# Nanobody substitutions against EpsIG

The target was EpsIG, a putative glycosyltransferase from Bacteroidales.

Target sequence: MIFSGFGNAPAHMSFDRMAEAVDEFAKISEEEVLVQTGHTQYQFKYARTVKFMEHEELLETIKKASLVILQGGWGTIAESVDLGKKVISIPRRVGQECNHPQEEVVRHLEKMGCLIGCYDEKQLPMMVEKSRTFIPKQLPKGSAKKLLTEFFDSL

Starting nanobody (VHH), numbered sequentially along the chain: QVQLQESGGGLVQPGGSLRLSCAASGLTDDIYRMGWFRQAPGKEREFVAMIWISFDVTDYADSVKGRFTISRDNGKNTVYLQMDSLKPEDTAVYYCAASALVKDPNGRRRRITSWGQGTQVTVSS

In silico complex, binder last:
Amino acid sequence: MIFSGFGNAPAHMSFDRMAEAVDEFAKISEEEVLVQTGHTQYQFKYARTVKFMEHEELLETIKKASLVILQGGWGTIAESVDLGKKVISIPRRVGQECNHPQEEVVRHLEKMGCLIGCYDEKQLPMMVEKSRTFIPKQLPKGSAKKLLTEFFDSL
Amino acid sequence: QVQLQESGGGLVQPGGSLRLSCAASGLTDDIYRMGWFRQAPGKEREFVAMIWISFDVTDYADSVKGRFTISRDNGKNTVYLQMDSLKPEDTAVYYCAASALVKDPNGRRRRITSWGQGTQVTVSS
Repeated sequence: MIFSGFGNAPAHMSFDRMAEAVDEFAKISEEEVLVQTGHTQYQFKYARTVKFMEHEELLETIKKASLVILQGGWGTIAESVDLGKKVISIPRRVGQECNHPQEEVVRHLEKMGCLIGCYDEKQLPMMVEKSRTFIPKQLPKGSAKKLLTEFFDSL
Repeated sequence: QVQLQESGGGLVQPGGSLRLSCAASGLTDDIYRMGWFRQAPGKEREFVAMIWISFDVTDYADSVKGRFTISRDNGKNTVYLQMDSLKPEDTAVYYCAASALVKDPNGRRRRITSWGQGTQVTVSS
């Protein structure tokens, strides 16, 4: 199963370009795609959806996933990287989609070898193919959040 | 079942251009990507270019980037390979491929790839 998470962004910051890309990918995916939608306004047609998960359920879902497709918020990214998961991250753009520079964080982790950045959501199927041979860099257990906090503070 | 018909191959001088076409017929509604592969004598078949239908995004082998362009005709289930600045190393049989997602009898989704019969491209002075 492939898991995709949208974080807790409010409805007026709905990440519809990612939602559409993930749903179109779910249409052509051999594996089931499970999406945590949060407040996302997009109406999914092909992916299986849940609105919210308890944090323990979220971690269990991520552990079971063969691939994790996330927006650029660093909380779930850090947890997924610390679990050694293959992560594709589609960063939100500052303005209508978020108030924080997500792209810089995603690019930093990609440069370290920790995840695959997807900066054009239309390239999602190519990034999924790339993930088949991707071996994420293992960080010391529990270190991803600290590393991201230090990087963000240096911006 | 999907049937693929290539056309547009031939003989061309180095630096020349060719345009290959691949028309898909049969059960085409489930096709999600189409592409081109090539096989030179004594070599393994290699990836050339691919287009993802719903995403309209393309991918290319490094050896053809900047020289080859894949495109699609929305109304006709046809893909094209425009080949410019051709080199002798591009000499090969070019195969069209199409991937579709189908359900097996158990309801599992399966990728099925169909291949054309190939068209010869020869780049020679």

All structures and binding effects described here were computed rather than measured, and should be read as predictions.

1. Once I112K was introduced into CDR3, the nanobody became a tighter binder in the prediction. Neither the isoleucine nor the lysine had a lasting contact with the target, and elsewhere binder R33 lost its salt bridge with target E129. The contacts therefore did not explain the gain. I112K was carried forward into the running best.

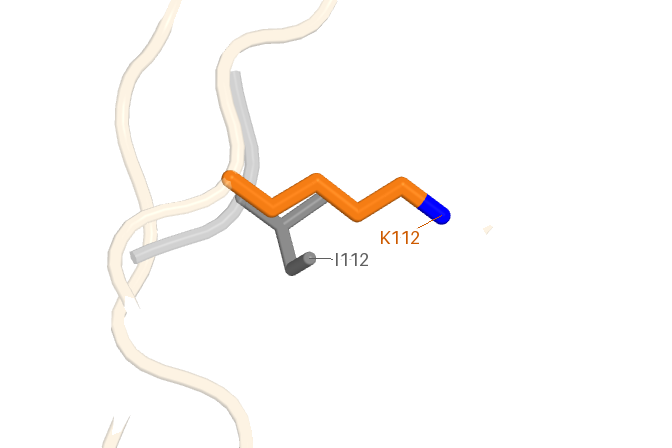
Close-up of I112K, with the old side chain in gray and the new one in orange; target residues, blue in close-ups, are too distant to be drawn. Only one of the repeated predictions is pictured each time, with dashes for its possible hydrogen bonds; the text follows the consensus of the predictions, so the two can differ.

2. With V57A and L101I introduced together, binding was predicted to improve. In CDR2, V57 had rested against target Q123 and M126, whereas the smaller alanine only grazed these residues and target K122. In CDR3, L101 had lain across target I28, S29 and E30, while isoleucine confined its packing to I28. Binder R111 gained a hydrogen bond to the backbone of target I28, and binder R109 lost one to the backbone of target A26. The reshaped side chains may have let CDR3 settle differently, but neither could be credited alone. Both substitutions were carried forward.

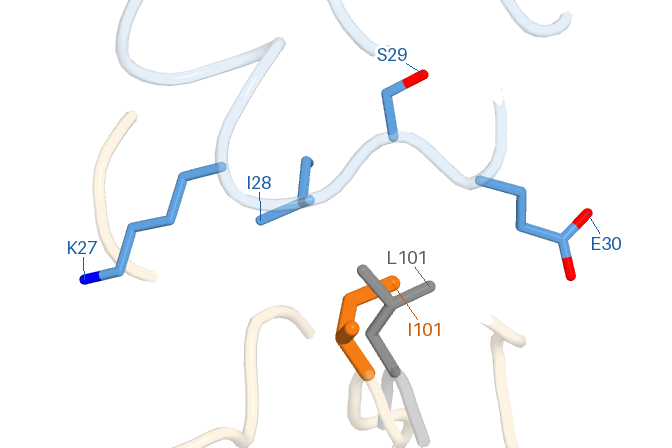
Close-up of L101I with target K27, I28, S29 and E30.

3. R109K and R111K were tried together in CDR3; binding dropped, per the model. R109 had hydrogen-bonded to the backbone of target K27 and S29, and lysine kept those bonds while also reaching target A26. K111 retained the packing and backbone hydrogen bond with target E30, but lost the arginine's hydrogen bond to the target I28 backbone and its salt bridge with target E129. The losses at position 111 seemed the likelier cause, since arginine's broad guanidinium group can engage several partners more readily than lysine's amine. Neither substitution was kept.

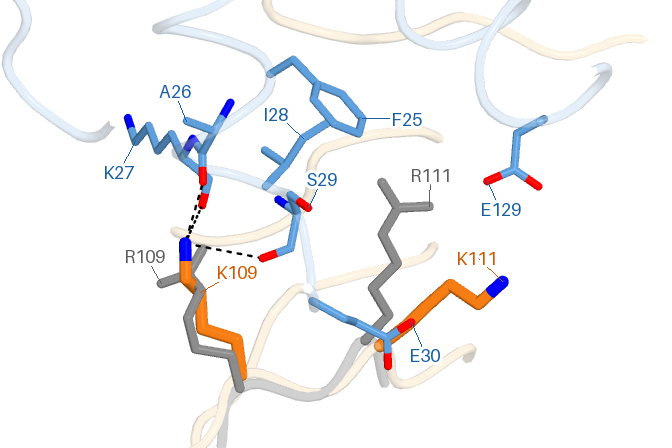
Close-up of R109K and R111K with target F25 through E30 and E129.

4. The A57V and I101P substitutions greatly reduced predicted affinity. A57 had lightly touched target K122, Q123 and M126, and I101 had packed against target I28, but the variant could not be placed on the target with confidence. Valine at position 57 had already been accommodated in the trial 1 design, which differed from this variant only at position 101. That pointed to proline, which restricts the backbone and may have distorted CDR3. The running best was unchanged.

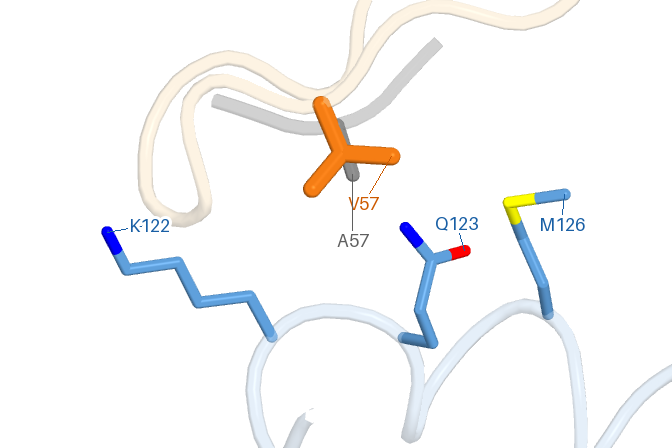
Close-up of A57V with target K122, Q123 and M126.

5. The variant carrying Y32S and F55Y was expected to bind less tightly than the running best. In CDR1, serine still contacted target I28, as the larger tyrosine had. In CDR2, F55 had nestled among target A21, E24, F25, K122 and P125. Y55 added hydrogen bonds to the backbone of target A21 and F25 but no longer packed against F25, and binder R111 lost its salt bridge with target E129. The new bonds may not have repaid the cost of burying a hydroxyl, or serine may have covered target I28 less well. Both substitutions were dropped.

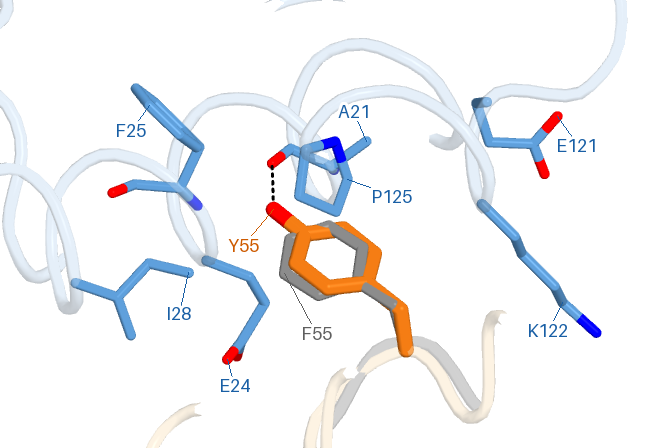
Close-up of F55Y with target A21, E24, F25, I28, E121, K122 and P125.

6. Once R109M was introduced, the nanobody became a much weaker binder in the model. The arginine had donated hydrogen bonds to the backbone of target K27 and S29; with methionine, no reliable bound arrangement emerged. Methionine is long and flexible, but its side chain has neither a charge nor a hydrogen-bond donor. A target helix ends here, and the exposed carbonyls at such an end probably favored a positively charged donor. R109M was not kept.

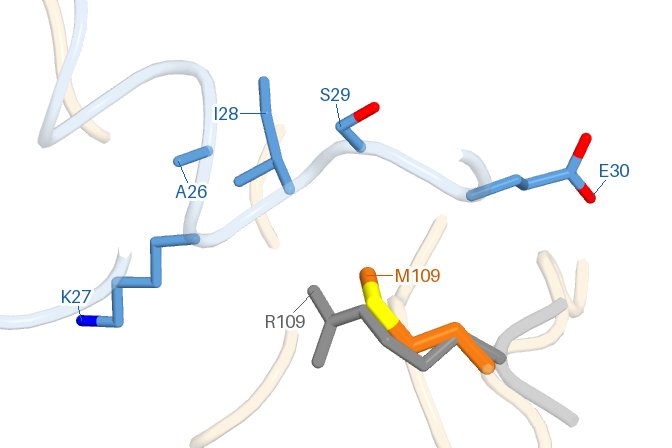
Close-up of R109M, with the variant laid onto the earlier design's pose, beside target A26 through E30.

7. With A57I and D59E introduced into CDR2, binding was predicted to weaken. Isoleucine pressed against target K122, Q123 and M126, which alanine had only brushed, and glutamate lay against target M126 as aspartate had. Fuller contact thus brought no net benefit. The larger side chains may have crowded CDR2 against this target helix, although their effects were not separated. The running best stayed as it was.

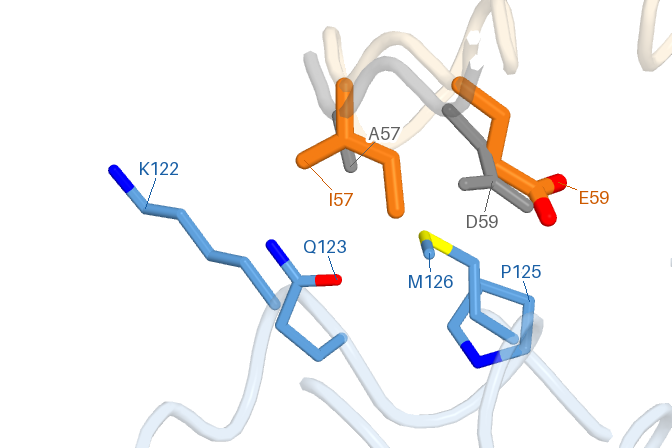
Close-up of A57I and D59E with target K122, Q123, P125 and M126.

8. R33Y was tried in CDR1; modeled binding fell sharply. R33 had made only glancing contact with target E129, and tyrosine made no persistent target contact. Binder R111 also lost its hydrogen bond to the target I28 backbone. These modest changes did not fully account for so large a drop. The arginine may have offered a useful positive charge near target E129 or supported the neighboring binder loops. R33 was retained.

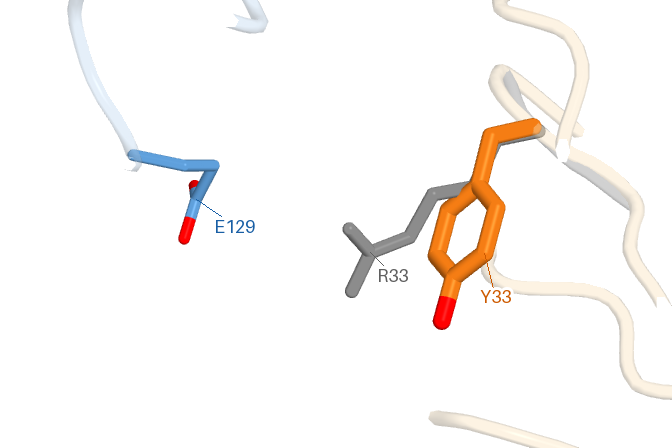
Close-up of R33Y with target E129.

9. The variant carrying D59T and R111K was predicted to bind less tightly than the running best. Threonine preserved the contact of position 59 with target M126. This time K111 kept the salt bridge with target E129 and the contacts with target E30, and like arginine it sat near the positive charge of target R132. It again lacked the hydrogen bond to the target I28 backbone. That loss, shared with trial 3, suggested that lysine was an incomplete substitute here, though D59T could also have contributed. Neither substitution was carried forward.

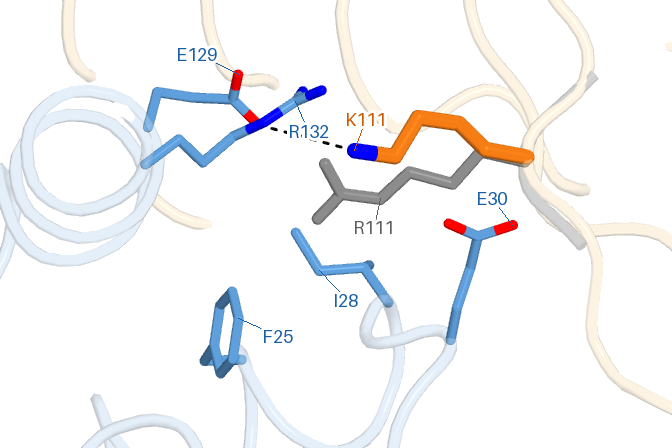
Close-up of R111K with target F25, I28, E30, E129 and R132.

10. Once D59G was introduced, the nanobody became a weaker binder in the prediction. Aspartate had leaned on target M126, which glycine scarcely reached. Binder R33 regained its salt bridge with target E129, while binder R111 lost its hydrogen bond to the target I28 backbone. Removing the side chain probably cost packing and shifted the interface in a way the restored salt bridge did not offset. D59 was retained.

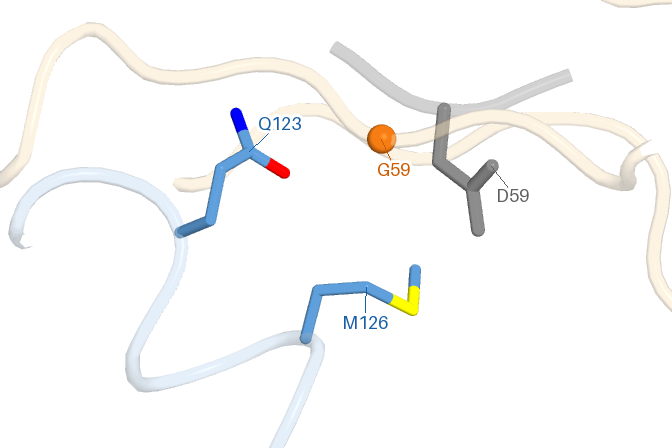
Close-up of D59G with target Q123 and M126.

11. With D56G and R109K introduced, binding was predicted to improve. Position 56 in CDR2 had no lasting target contact as either aspartate or glycine. K109 kept the hydrogen bond to the backbone of target S29 and exchanged the one to target K27 for one to target A26, so a positive donor remained at the helix end. Glycine may have eased the CDR2 turn or removed an unhelpful negative charge, but the contacts did not reveal which substitution produced the gain. Both were carried forward.

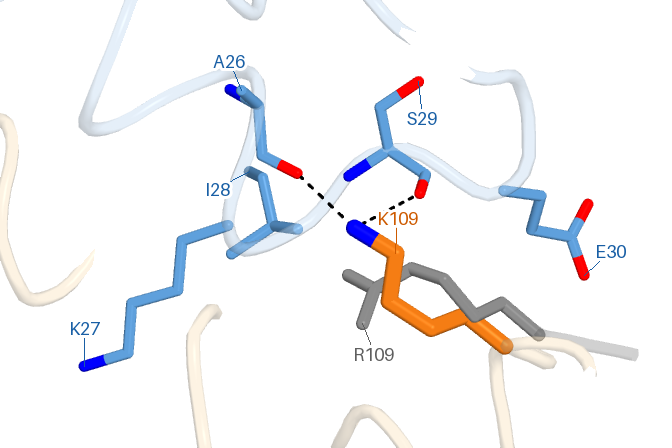
Close-up of R109K with target A26, K27, I28, S29 and E30.

12. The K103R and T113E substitutions were roughly neutral with respect to predicted affinity. Neither CDR3 position engaged the target consistently before or after, which could explain the tolerance. Binder R111 lost its hydrogen bond to the target I28 backbone, so losing that bond did not always bring a penalty. The running best was left unchanged.

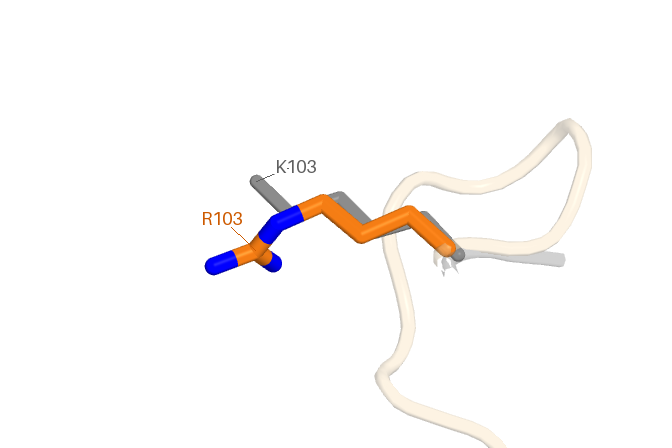
Close-up of K103R, with no target residue near enough to be drawn.

13. The variant carrying W52I and A57Y was expected to bind far less tightly than the running best. W52 in CDR2 had spanned two target helices, contacting I28 on one and P125, M126 and E129 on the other, while binder A57 had just skimmed target K122, Q123 and M126. The model found no dependable placement for the variant. Isoleucine probably could not replace the broad indole ring, and tyrosine may have been too bulky at position 57; either or both could have been responsible. Both were discarded.

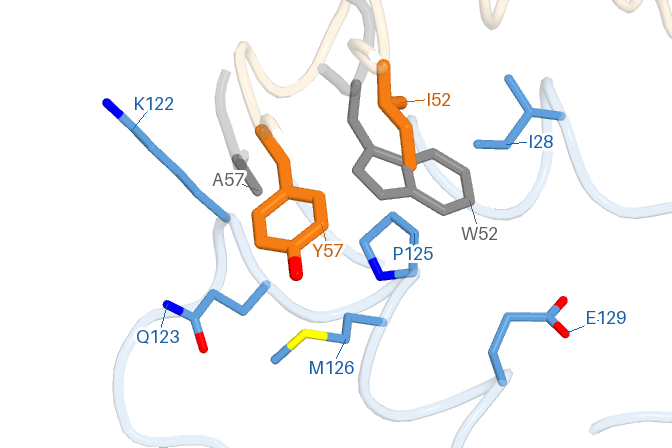
Close-up of W52I and A57Y with target I28, K122, Q123, P125, M126 and E129.

14. S54R and I101T were tried together; binding dropped, per the model. In CDR2, S54 had hardly touched target E24, and arginine formed a salt bridge with it. In CDR3, the packing of I101 against target I28 gave way to faint threonine contacts with target K27 and I28. The loss of hydrophobic packing may have outweighed the new charge pair, although S54R was not tested alone. Neither substitution was kept.

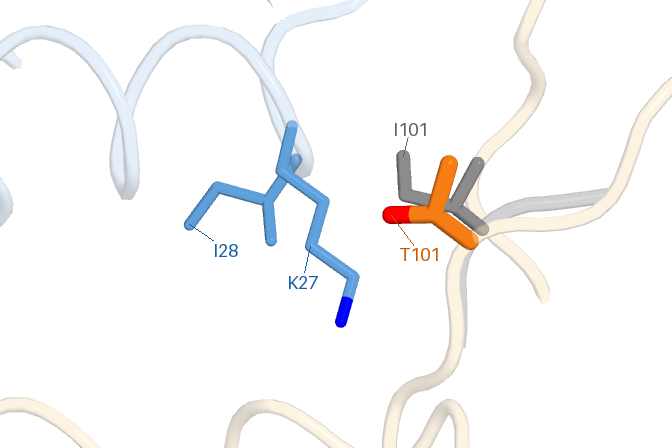
Close-up of I101T with target K27 and I28.

15. The K109E and R111K substitutions greatly reduced predicted affinity. K109 had hydrogen-bonded to the backbone of target A26 and S29, and R111 had engaged target I28, E30 and E129. The variant had no trustworthy bound structure from which to read new contacts. Because K111 had still allowed a defined complex in trials 3 and 9, glutamate was the stronger suspect. Like methionine in trial 6, it offered no side-chain donor, and its negative charge would be unfavorable beside backbone carbonyls. Neither substitution was adopted.

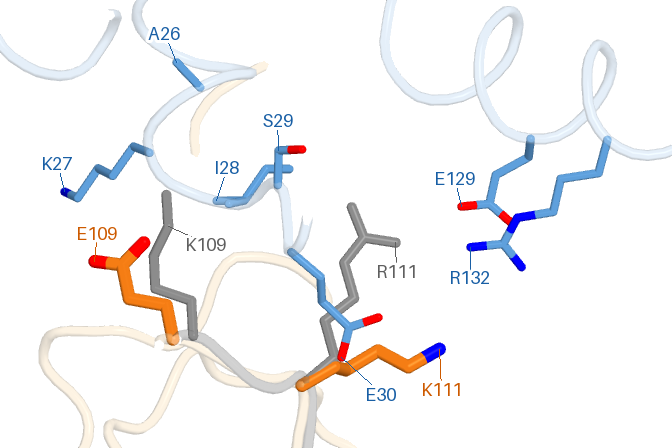
Close-up of K109E and R111K, with the variant laid onto the earlier design's pose, beside target A26 through E30, E129 and R132.

The best design overall came from trial 11 and carried D56G, V57A, L101I, R109K and I112K. It was predicted to bind far better than the starting nanobody, and its interface was modeled with moderate confidence.

Final sequence: QVQLQESGGGLVQPGGSLRLSCAASGLTDDIYRMGWFRQAPGKEREFVAMIWISFGATDYADSVKGRFTISRDNGKNTVYLQMDSLKPEDTAVYYCAASAIVKDPNGRKRRKTSWGQGTQVTVSS

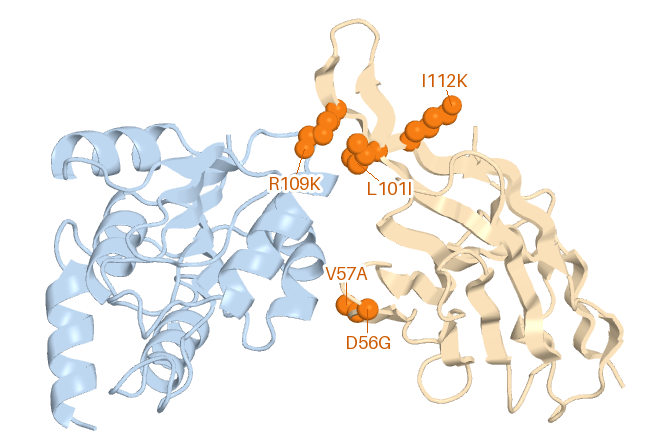
The whole final complex, with the target in pale blue, the binder in pale orange and the side chains that differ from the start as orange spheres.

For this target, the predictions favored aromatic and hydrophobic packing across two helices. Binder Y32, W52 and I101 gathered around target I28, W52 also reached target P125, M126 and E129, and binder F55 lay among target A21, E24, F25, K122 and P125. Beside target M126, the preferred design had a small alanine at binder position 57 and aspartate at 59. The predictions also favored positive hydrogen-bond donors facing the target backbone from A26 to E30: lysine or arginine at binder position 109, and arginine at 111, which also paired with target E129. Binder R33 and K112 were favored despite little or no direct contact.

The clearest things to avoid in the binder, according to single substitutions in the model, were methionine at 109, tyrosine at 33 and glycine at 59. Paired substitutions also argued against proline at 101 and, less directly, glutamate at 109, lysine at 111, threonine at 101, bulky residues at 57, a hydroxyl on F55, and loss of the rings at 32 and 52. An added salt bridge or hydrogen bond was no guarantee of better predicted binding, particularly when packing was lost alongside it.